A helical minibinder for proteasome assembly chaperone 3, one mutation at a time

The target is proteasome assembly chaperone 3, a protein that helps build the core of the proteasome. The binder is a 69-residue helical minibinder. All the structures and binding outcomes described here are computed; none has been measured.

Target sequence: MGRERKRKALLPPRRGGPGRRAAVRRGGKAMEAGPIVTSKQREEVVHGVPTEVVCTAFSNSVLVVVTQYGKMGTIVYLDPNIIGDDVGRPSLTTKVLLGKDEPLVHVCAKNLVAFVSQEAGNKPVLLAMALKDKTMEGIQALREVIRSCQVW
Starting binder: MSEEEERRELAREILEIAKELARALKEEGGRFSPRLRELLYEVFEELIELGAEIDDPELAREVRELMRQ

Predicted complex (target, then binder):
């Protein structure tokens, strides 16, 4: 007597591969332009250092990966919380989730992607970074690469 | 909010990001180069471990299951 969905919730939608594009969702306005995960990536030599950047926009957050070592590196969460202090200007805090929690890591993270959080409408940013050049000039160059991967 | 509540909130936010990343890798993984896909998978695994370590092993397990199919 029970009527059950023949498909389990754990089964992937009938995705056959990259064919799950907008073609299936061309029905509505907002639904058609819906939350296809937007991602851009770039490989570039920055001041002589091979660099890879990926920016991926999610529903309520942005993921940024910046690596000059070919690996994930340190993970930092940037939270644009508004703690009763900056009603009209959220305070951006950083938390090191993986890796050494040193002052320089927080400075690099904020300089690399604070603008991302702000431009995305105060969304949190998850940053995975593995940097060889942590000078101000290196960070500024990396910001330009990140901006070239804008998905927000 | 206490520190414990902040950790729990952080763990949930981390795992939500991991869930979105798993979905992207699973549904649109072909858009990434093989090398970047490996990096993103490493990020996914670390986010799962972080969420489970901080305060939500049950949700971490559910999100990991999404990736395995």

The site is mostly a face of β-strands. Its apolar part includes the target's V54, L63, V65, I75, L97, L98 and L126, with Y77 beside them. Polar and charged residues, among them S39, Q41, E52 and K95, are interspersed, and loops contribute V37, F58, S59, S61, K71 and M72. Two binder helices and the loop between them cover this surface. In the starting model, helix 1 places L10 against Y77 and K95, I14 against L97, I17 against S61, L21 against F58 and L63, and A24 against V37. F32, in the loop, rests on S39. Helix 2 sets L36 on Q41 and V54, L39 on K71, V43 on M72, L47 on L126 and L50 on L97, while R35 forms a salt bridge with E52. Each trial below makes one mutation in the best design so far.

Trial 1. As a result of F32W, affinity toward the target is predicted to be neither gained nor lost. Position 32 is in the loop between the helices, where phenylalanine lies against the target's S39. Tryptophan does the same, though the binder shifts: V43 picks up L63, E46 picks up I75, and L39 loses K71. One large aromatic ring replaces another, which probably explains why so little changes. The starting design stays the best design so far.

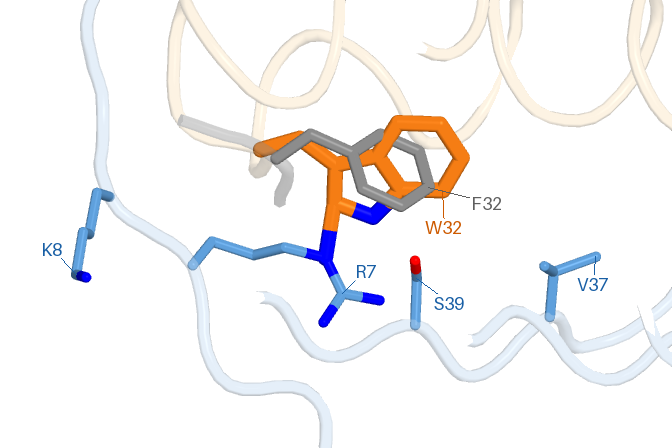
Close-up of F32W, with the old binder laid onto the new pose: old side chain gray, new one orange, and target residues R7, K8, V37 and S39 blue. These views use one predicted model apiece and draw its polar contacts as dashes; the discussion ignores those that don't recur across predictions.

Trial 2. I'd call L36W neutral for binding the target, as far as the model can tell. L36 sits on helix 2, against Q41 and V54 of the target. Tryptophan keeps both neighbors and adds E52 and V53, as its greater size would allow, and the pose moves somewhat. The wider contact brings no predicted benefit, and the contacts alone don't say why. The starting design is kept.

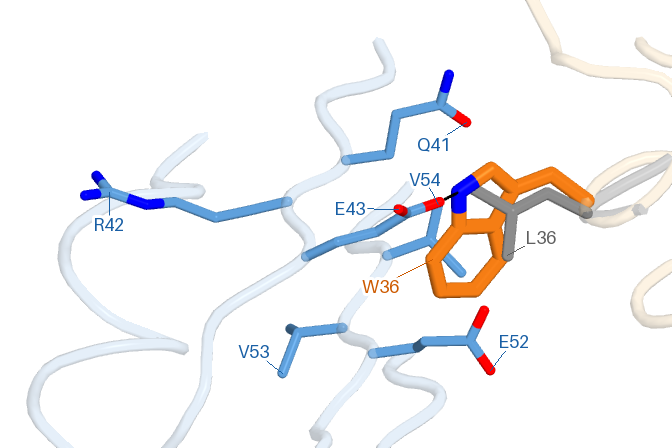
Close-up of L36W, with the old binder laid onto the new pose and target residues Q41, R42, E43, E52, V53 and V54 drawn.

Trial 3. Consider E28G. Relative to the best design so far, the predicted affinity of this binder for the target is lowered. E28 is near the end of helix 1 and makes only slight contact with the target's I36 and V37. Glycine has no side chain to make even that contact. The model of the variant is too uncertain to compare contacts, so the cause stays open. The starting design is kept again.

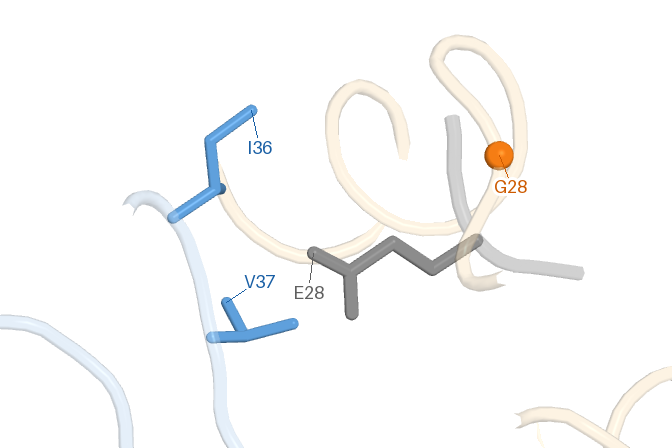
Close-up of E28G, with target residues I36 and V37 drawn.

Trial 4. Consequence of L47I: weakened binding, according to the prediction. L47 is on helix 2 and lies against the target's L126. Isoleucine is just as greasy and about as large but is branched differently, so shape may matter more here than polarity. That is a tentative reading, because the variant's pose can't be trusted enough to show what becomes of the L126 contact. The starting design remains the one to beat.

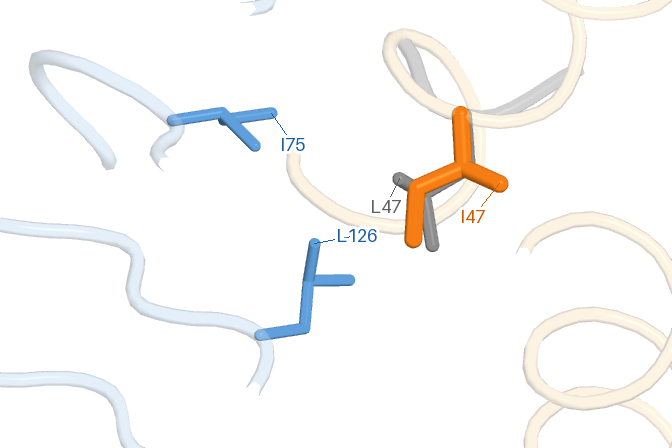
Close-up of L47I, with the variant laid onto the earlier design's pose and target residues I75 and L126 drawn.

Trial 5. As a result of L39I, affinity toward the target is gained, and by a large margin, in the prediction. Position 39 is on helix 2, where leucine lies along K71 of the target. In the new model the pose shifts and isoleucine sits against V54 and V65 instead. R31 gives up its hydrogen bond to the backbone of V37. Trading a charged neighbor for two apolar ones suits a greasy side chain, which may account for part of the gain. L39I is carried forward as the best design so far.

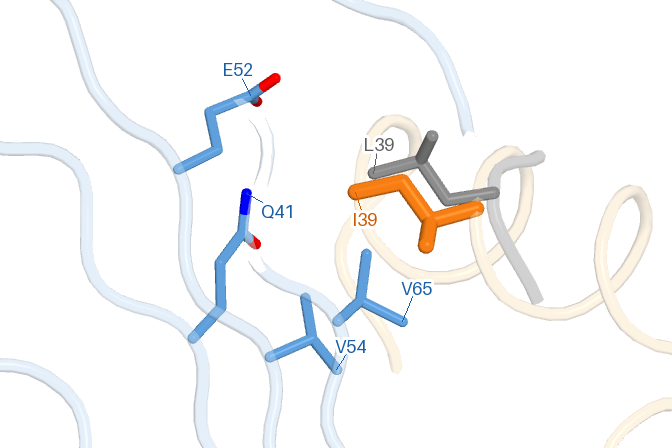
Close-up of L39I, with the old binder laid onto the new pose and target residues Q41, E52, V54 and V65 drawn.

Trial 6. I'd call I17Q a loser for binding the target, on the predicted ranking. I17 is on helix 1 and, in the current best model, nestles among the target's F58, S61 and L126. Glutamine forms a hydrogen bond with S61 but no longer packs against any of the three. The binder's S33 also loses its hydrogen bond to Q41. A polar side chain is probably a poor partner for F58 and L126, and one new hydrogen bond doesn't make up for it. The L39I design is kept.

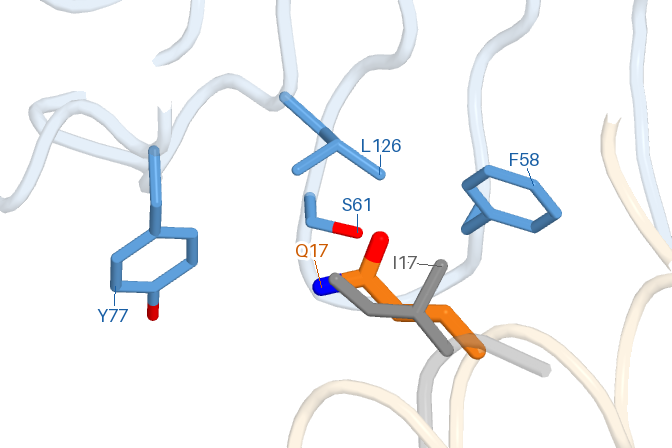
Close-up of I17Q, with target residues F58, S61, Y77 and L126 drawn.

Trial 7. Consider F32Q. Relative to the best design so far, the predicted affinity of this binder for the target is lowered, and heavily. F32, in the loop, has only a light contact with the target's S39 in this model. Glutamine has no lasting contact with the target at all, and the pose shifts. The loss looks large for so modest a contact, so the contacts don't fully explain it; losing a big aromatic side chain is the likeliest factor. The L39I design stands.

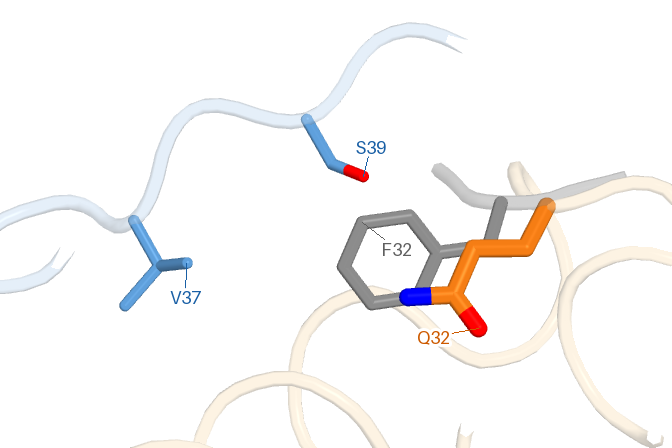
Close-up of F32Q, with target residues V37 and S39 drawn.

Trial 8. Consequence of K19L: preserved binding, in the model's estimate. K19 is on helix 1 and has no lasting contact with the target, and leucine has none either. A change from charged to greasy goes unnoticed here, presumably because the side chain is away from the interface. The L39I design is kept.

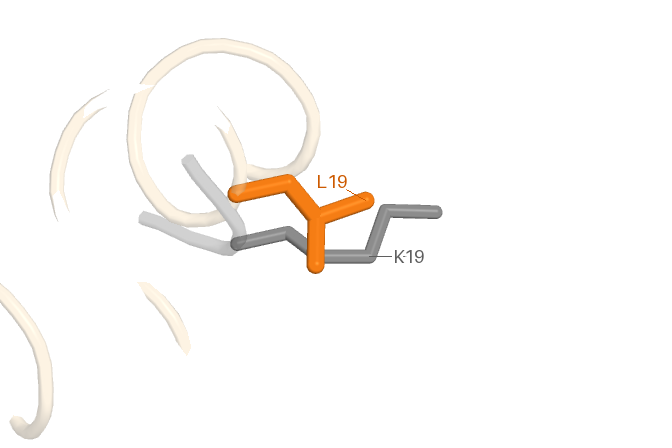
Close-up of K19L, with the old binder laid onto the new pose; no target residue is close enough to be drawn.

Trial 9. As a result of I17Y, affinity toward the target is predicted to be lost. This is the same helix 1 position as in trial 6, with isoleucine set among F58, S61 and L126. Tyrosine stays against F58 and S61 and adds a hydrogen bond to S61, but its contact with L126 disappears, as does the hydrogen bond from the binder's S33 to Q41. The larger, partly polar ring probably fits this pocket less well than isoleucine. The L39I design is kept.

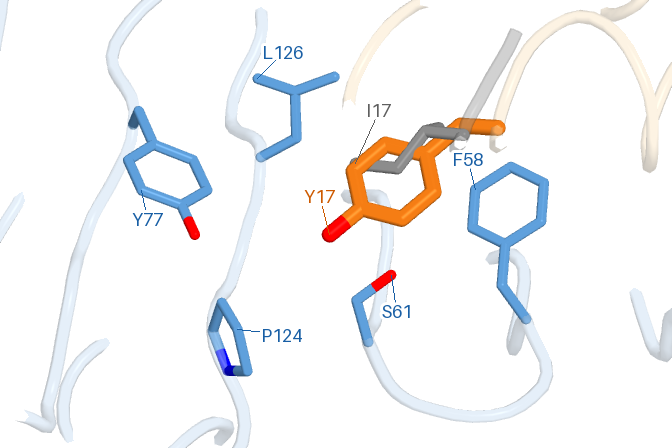
Close-up of I17Y, with target residues F58, S61, Y77, P124 and L126 drawn.

Trial 10. I'd call L10N a loser for binding the target, again by prediction. L10 is near the start of helix 1 and lies against the target's Y77. Asparagine, smaller and polar, loses Y77 and has only a faint contact with K95. The pose shifts, and there are gains elsewhere: L21 reaches L63, F32 reaches V54, and the backbone of R31 hydrogen-bonds to Q41. S33 loses its own bond to Q41. Those gains evidently don't compensate, and the likely reason is the missing apolar contact with Y77. The L39I design is kept.

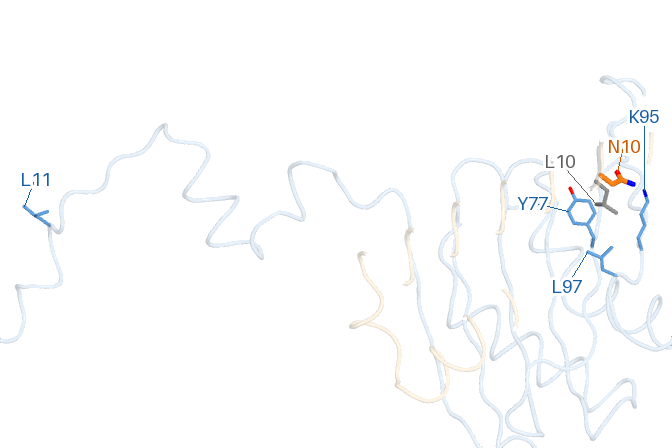
Close-up of L10N, with target residues L11, Y77, K95 and L97 drawn.

Trial 11. Consider L36M. Relative to the best design so far, the predicted affinity of this binder for the target is raised, and by a large margin. In the current model L36, on helix 2, touches V54. Methionine covers Q41, V54 and V65, while F32 gains V54 and R35 gains G70. Methionine's long, flexible, apolar side chain plausibly suits this stretch of strand. L36M joins L39I in the best design so far.

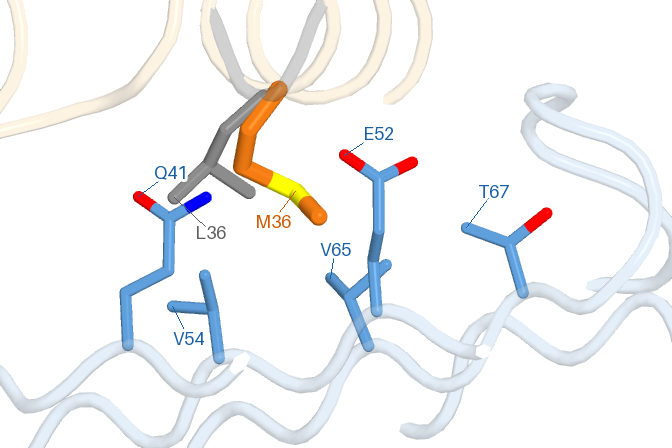
Close-up of L36M, with the old binder laid onto the new pose and target residues Q41, E52, V54, V65 and T67 drawn.

Trial 12. Consequence of L21F: weakened binding, in the prediction. L21, on helix 1, lies against the target's F58. Phenylalanine keeps F58 and adds L63. E28 now hydrogen-bonds through its side chain to the backbone of T38 and S39, and F32 reaches Q41. Against that, I17 loses L126, A24 loses V37, and the backbone of S33 loses its hydrogen bond to Q41. The bulkier ring may be disturbing its neighbors. The design with L39I and L36M is kept.

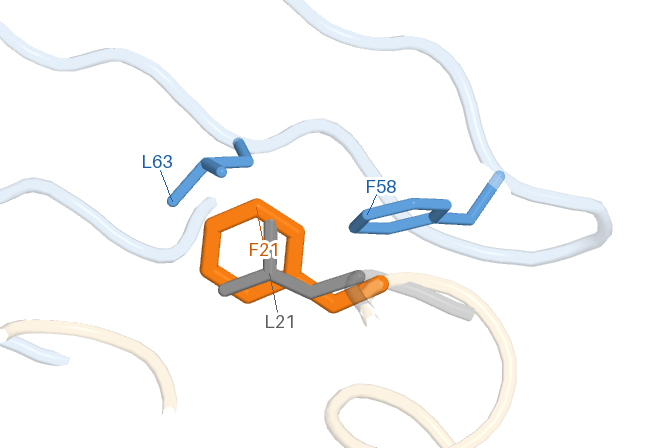
Close-up of L21F, with the old binder laid onto the new pose and target residues F58 and L63 drawn.

Trial 13. As a result of E27N, affinity toward the target is neither gained nor lost, by the model's reckoning. E27 is toward the end of helix 1 and has no lasting contact with the target. Asparagine manages only a glancing one with R7. Removing the negative charge seems to cost nothing, probably because little depends on this position. The best design so far is unchanged.

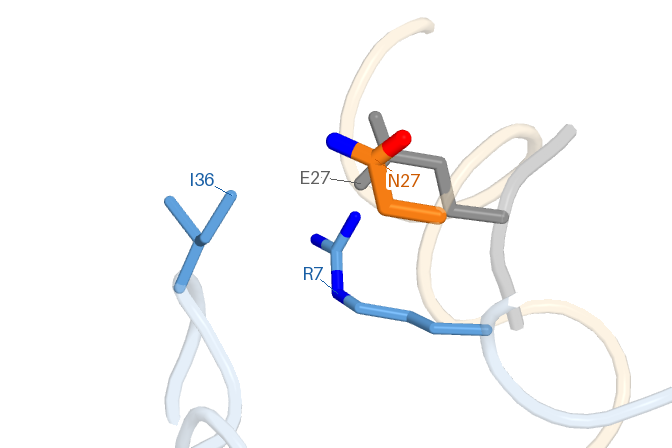
Close-up of E27N, with target residues R7 and I36 drawn.

Trial 14. I'd call R31M neutral for binding the target, as predicted. R31 is at the end of helix 1 and makes slight contact with the target's V37 and Q41. Methionine settles on S39 instead, while A24 loses V37. One contact gained and another lost may simply balance. The best design so far is unchanged.

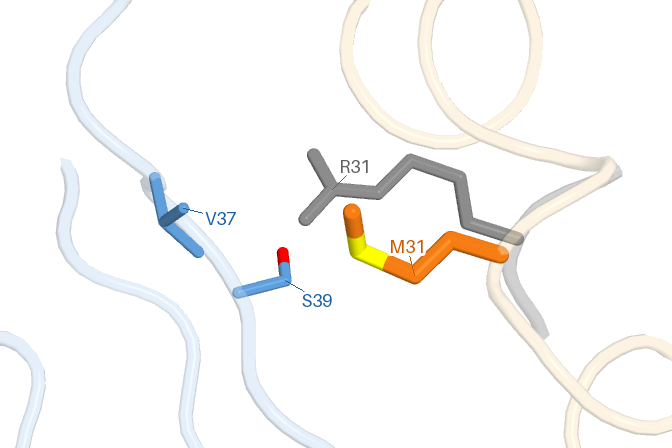
Close-up of R31M, with target residues V37 and S39 drawn.

Trial 15. Consider A24L. Relative to the best design so far, the predicted affinity of this binder for the target is neither raised nor lowered. A24, on helix 1, lies against the target's V37. Leucine is larger, yet it makes only light contact with V37 and T56. Extra greasy bulk evidently doesn't secure a better contact here. The best design so far is unchanged.

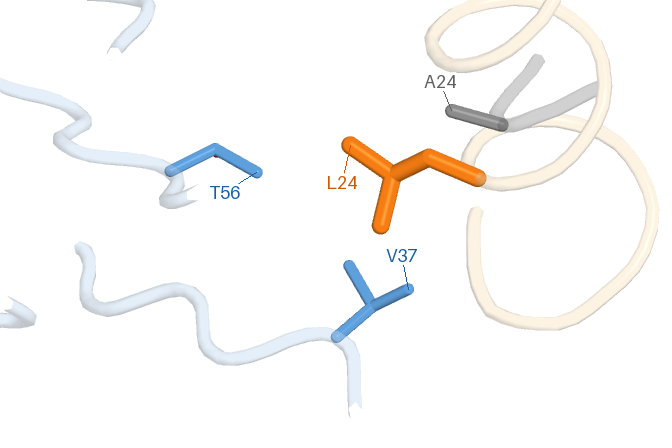
Close-up of A24L, with target residues V37 and T56 drawn.

Trial 16. Consequence of E46V: preserved binding, on the computed ranking. E46, on helix 2, lies along M72, I75 and L98 of the target. Valine touches the same three, and I17 gains Y77. The negative charge is probably not doing much at this apolar patch, but removing it brings no predicted gain. The best design so far is unchanged.

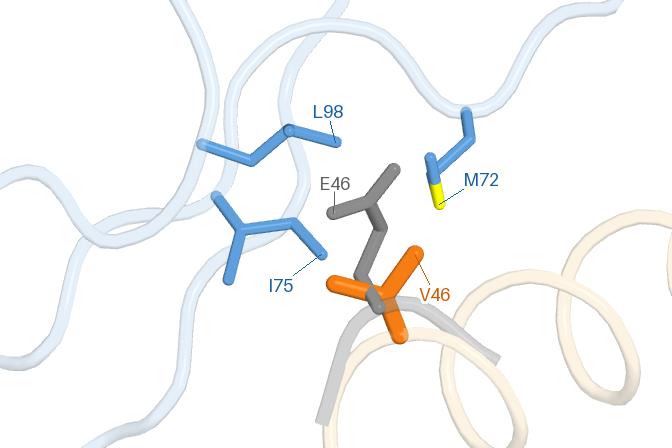
Close-up of E46V, with the old binder laid onto the new pose and target residues M72, I75 and L98 drawn.

The overall best is therefore the starting design with L39I and L36M, predicted to bind far better than the start.

Final binder: MSEEEERRELAREILEIAKELARALKEEGGRFSPRMREILYEVFEELIELGAEIDDPELAREVRELMRQ

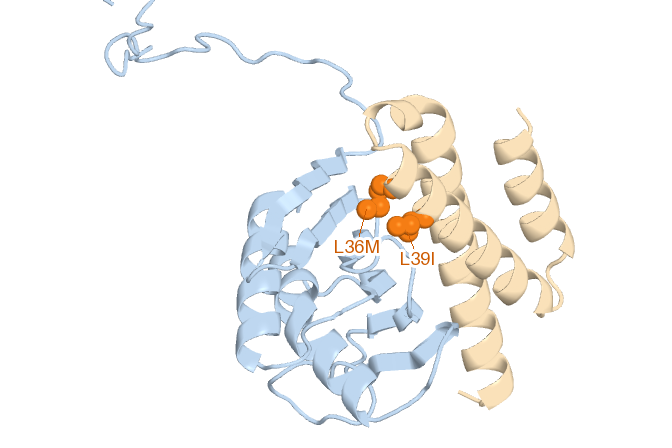
The whole final complex, with the target pale blue, the binder pale orange, and the side chains that differ from the start shown as orange spheres.

What this target wants from a binder, as far as the predictions go, is a well-fitted apolar face on two helices. On helix 1, they favor leucine at 10 against Y77 and K95, isoleucine at 17 among F58, S61 and L126, and leucine at 21 against F58. Asparagine at 10, glutamine or tyrosine at 17 and phenylalanine at 21 all rank worse, so polar replacements and extra aromatic bulk are best avoided there.

On helix 2, leucine at 47 is preferred to isoleucine, while at 39 the preference is reversed. The reason at 39 is unsettled: the final model puts I39 against K71 and M72, not the V54 and V65 seen when it is introduced. At 36, methionine is favored over leucine, and tryptophan, tried only in the starting design, does no better than leucine. In the loop, position 32 wants an aromatic side chain; tryptophan ranks level with phenylalanine, but glutamine is costly.

The final model also keeps the salt bridge from R35 to E52 and the hydrogen bonds from E13 to Y77, E20 to S59 and S33 to Q41. None of these residues is mutated, so their worth is untested, though S33 loses a bond to Q41 in several of the weaker variants. Positions 19, 24, 27, 31 and 46 each tolerate the one change tried, which leaves them open for other purposes. Glycine at 28 is best avoided, even though E28 hardly meets the target.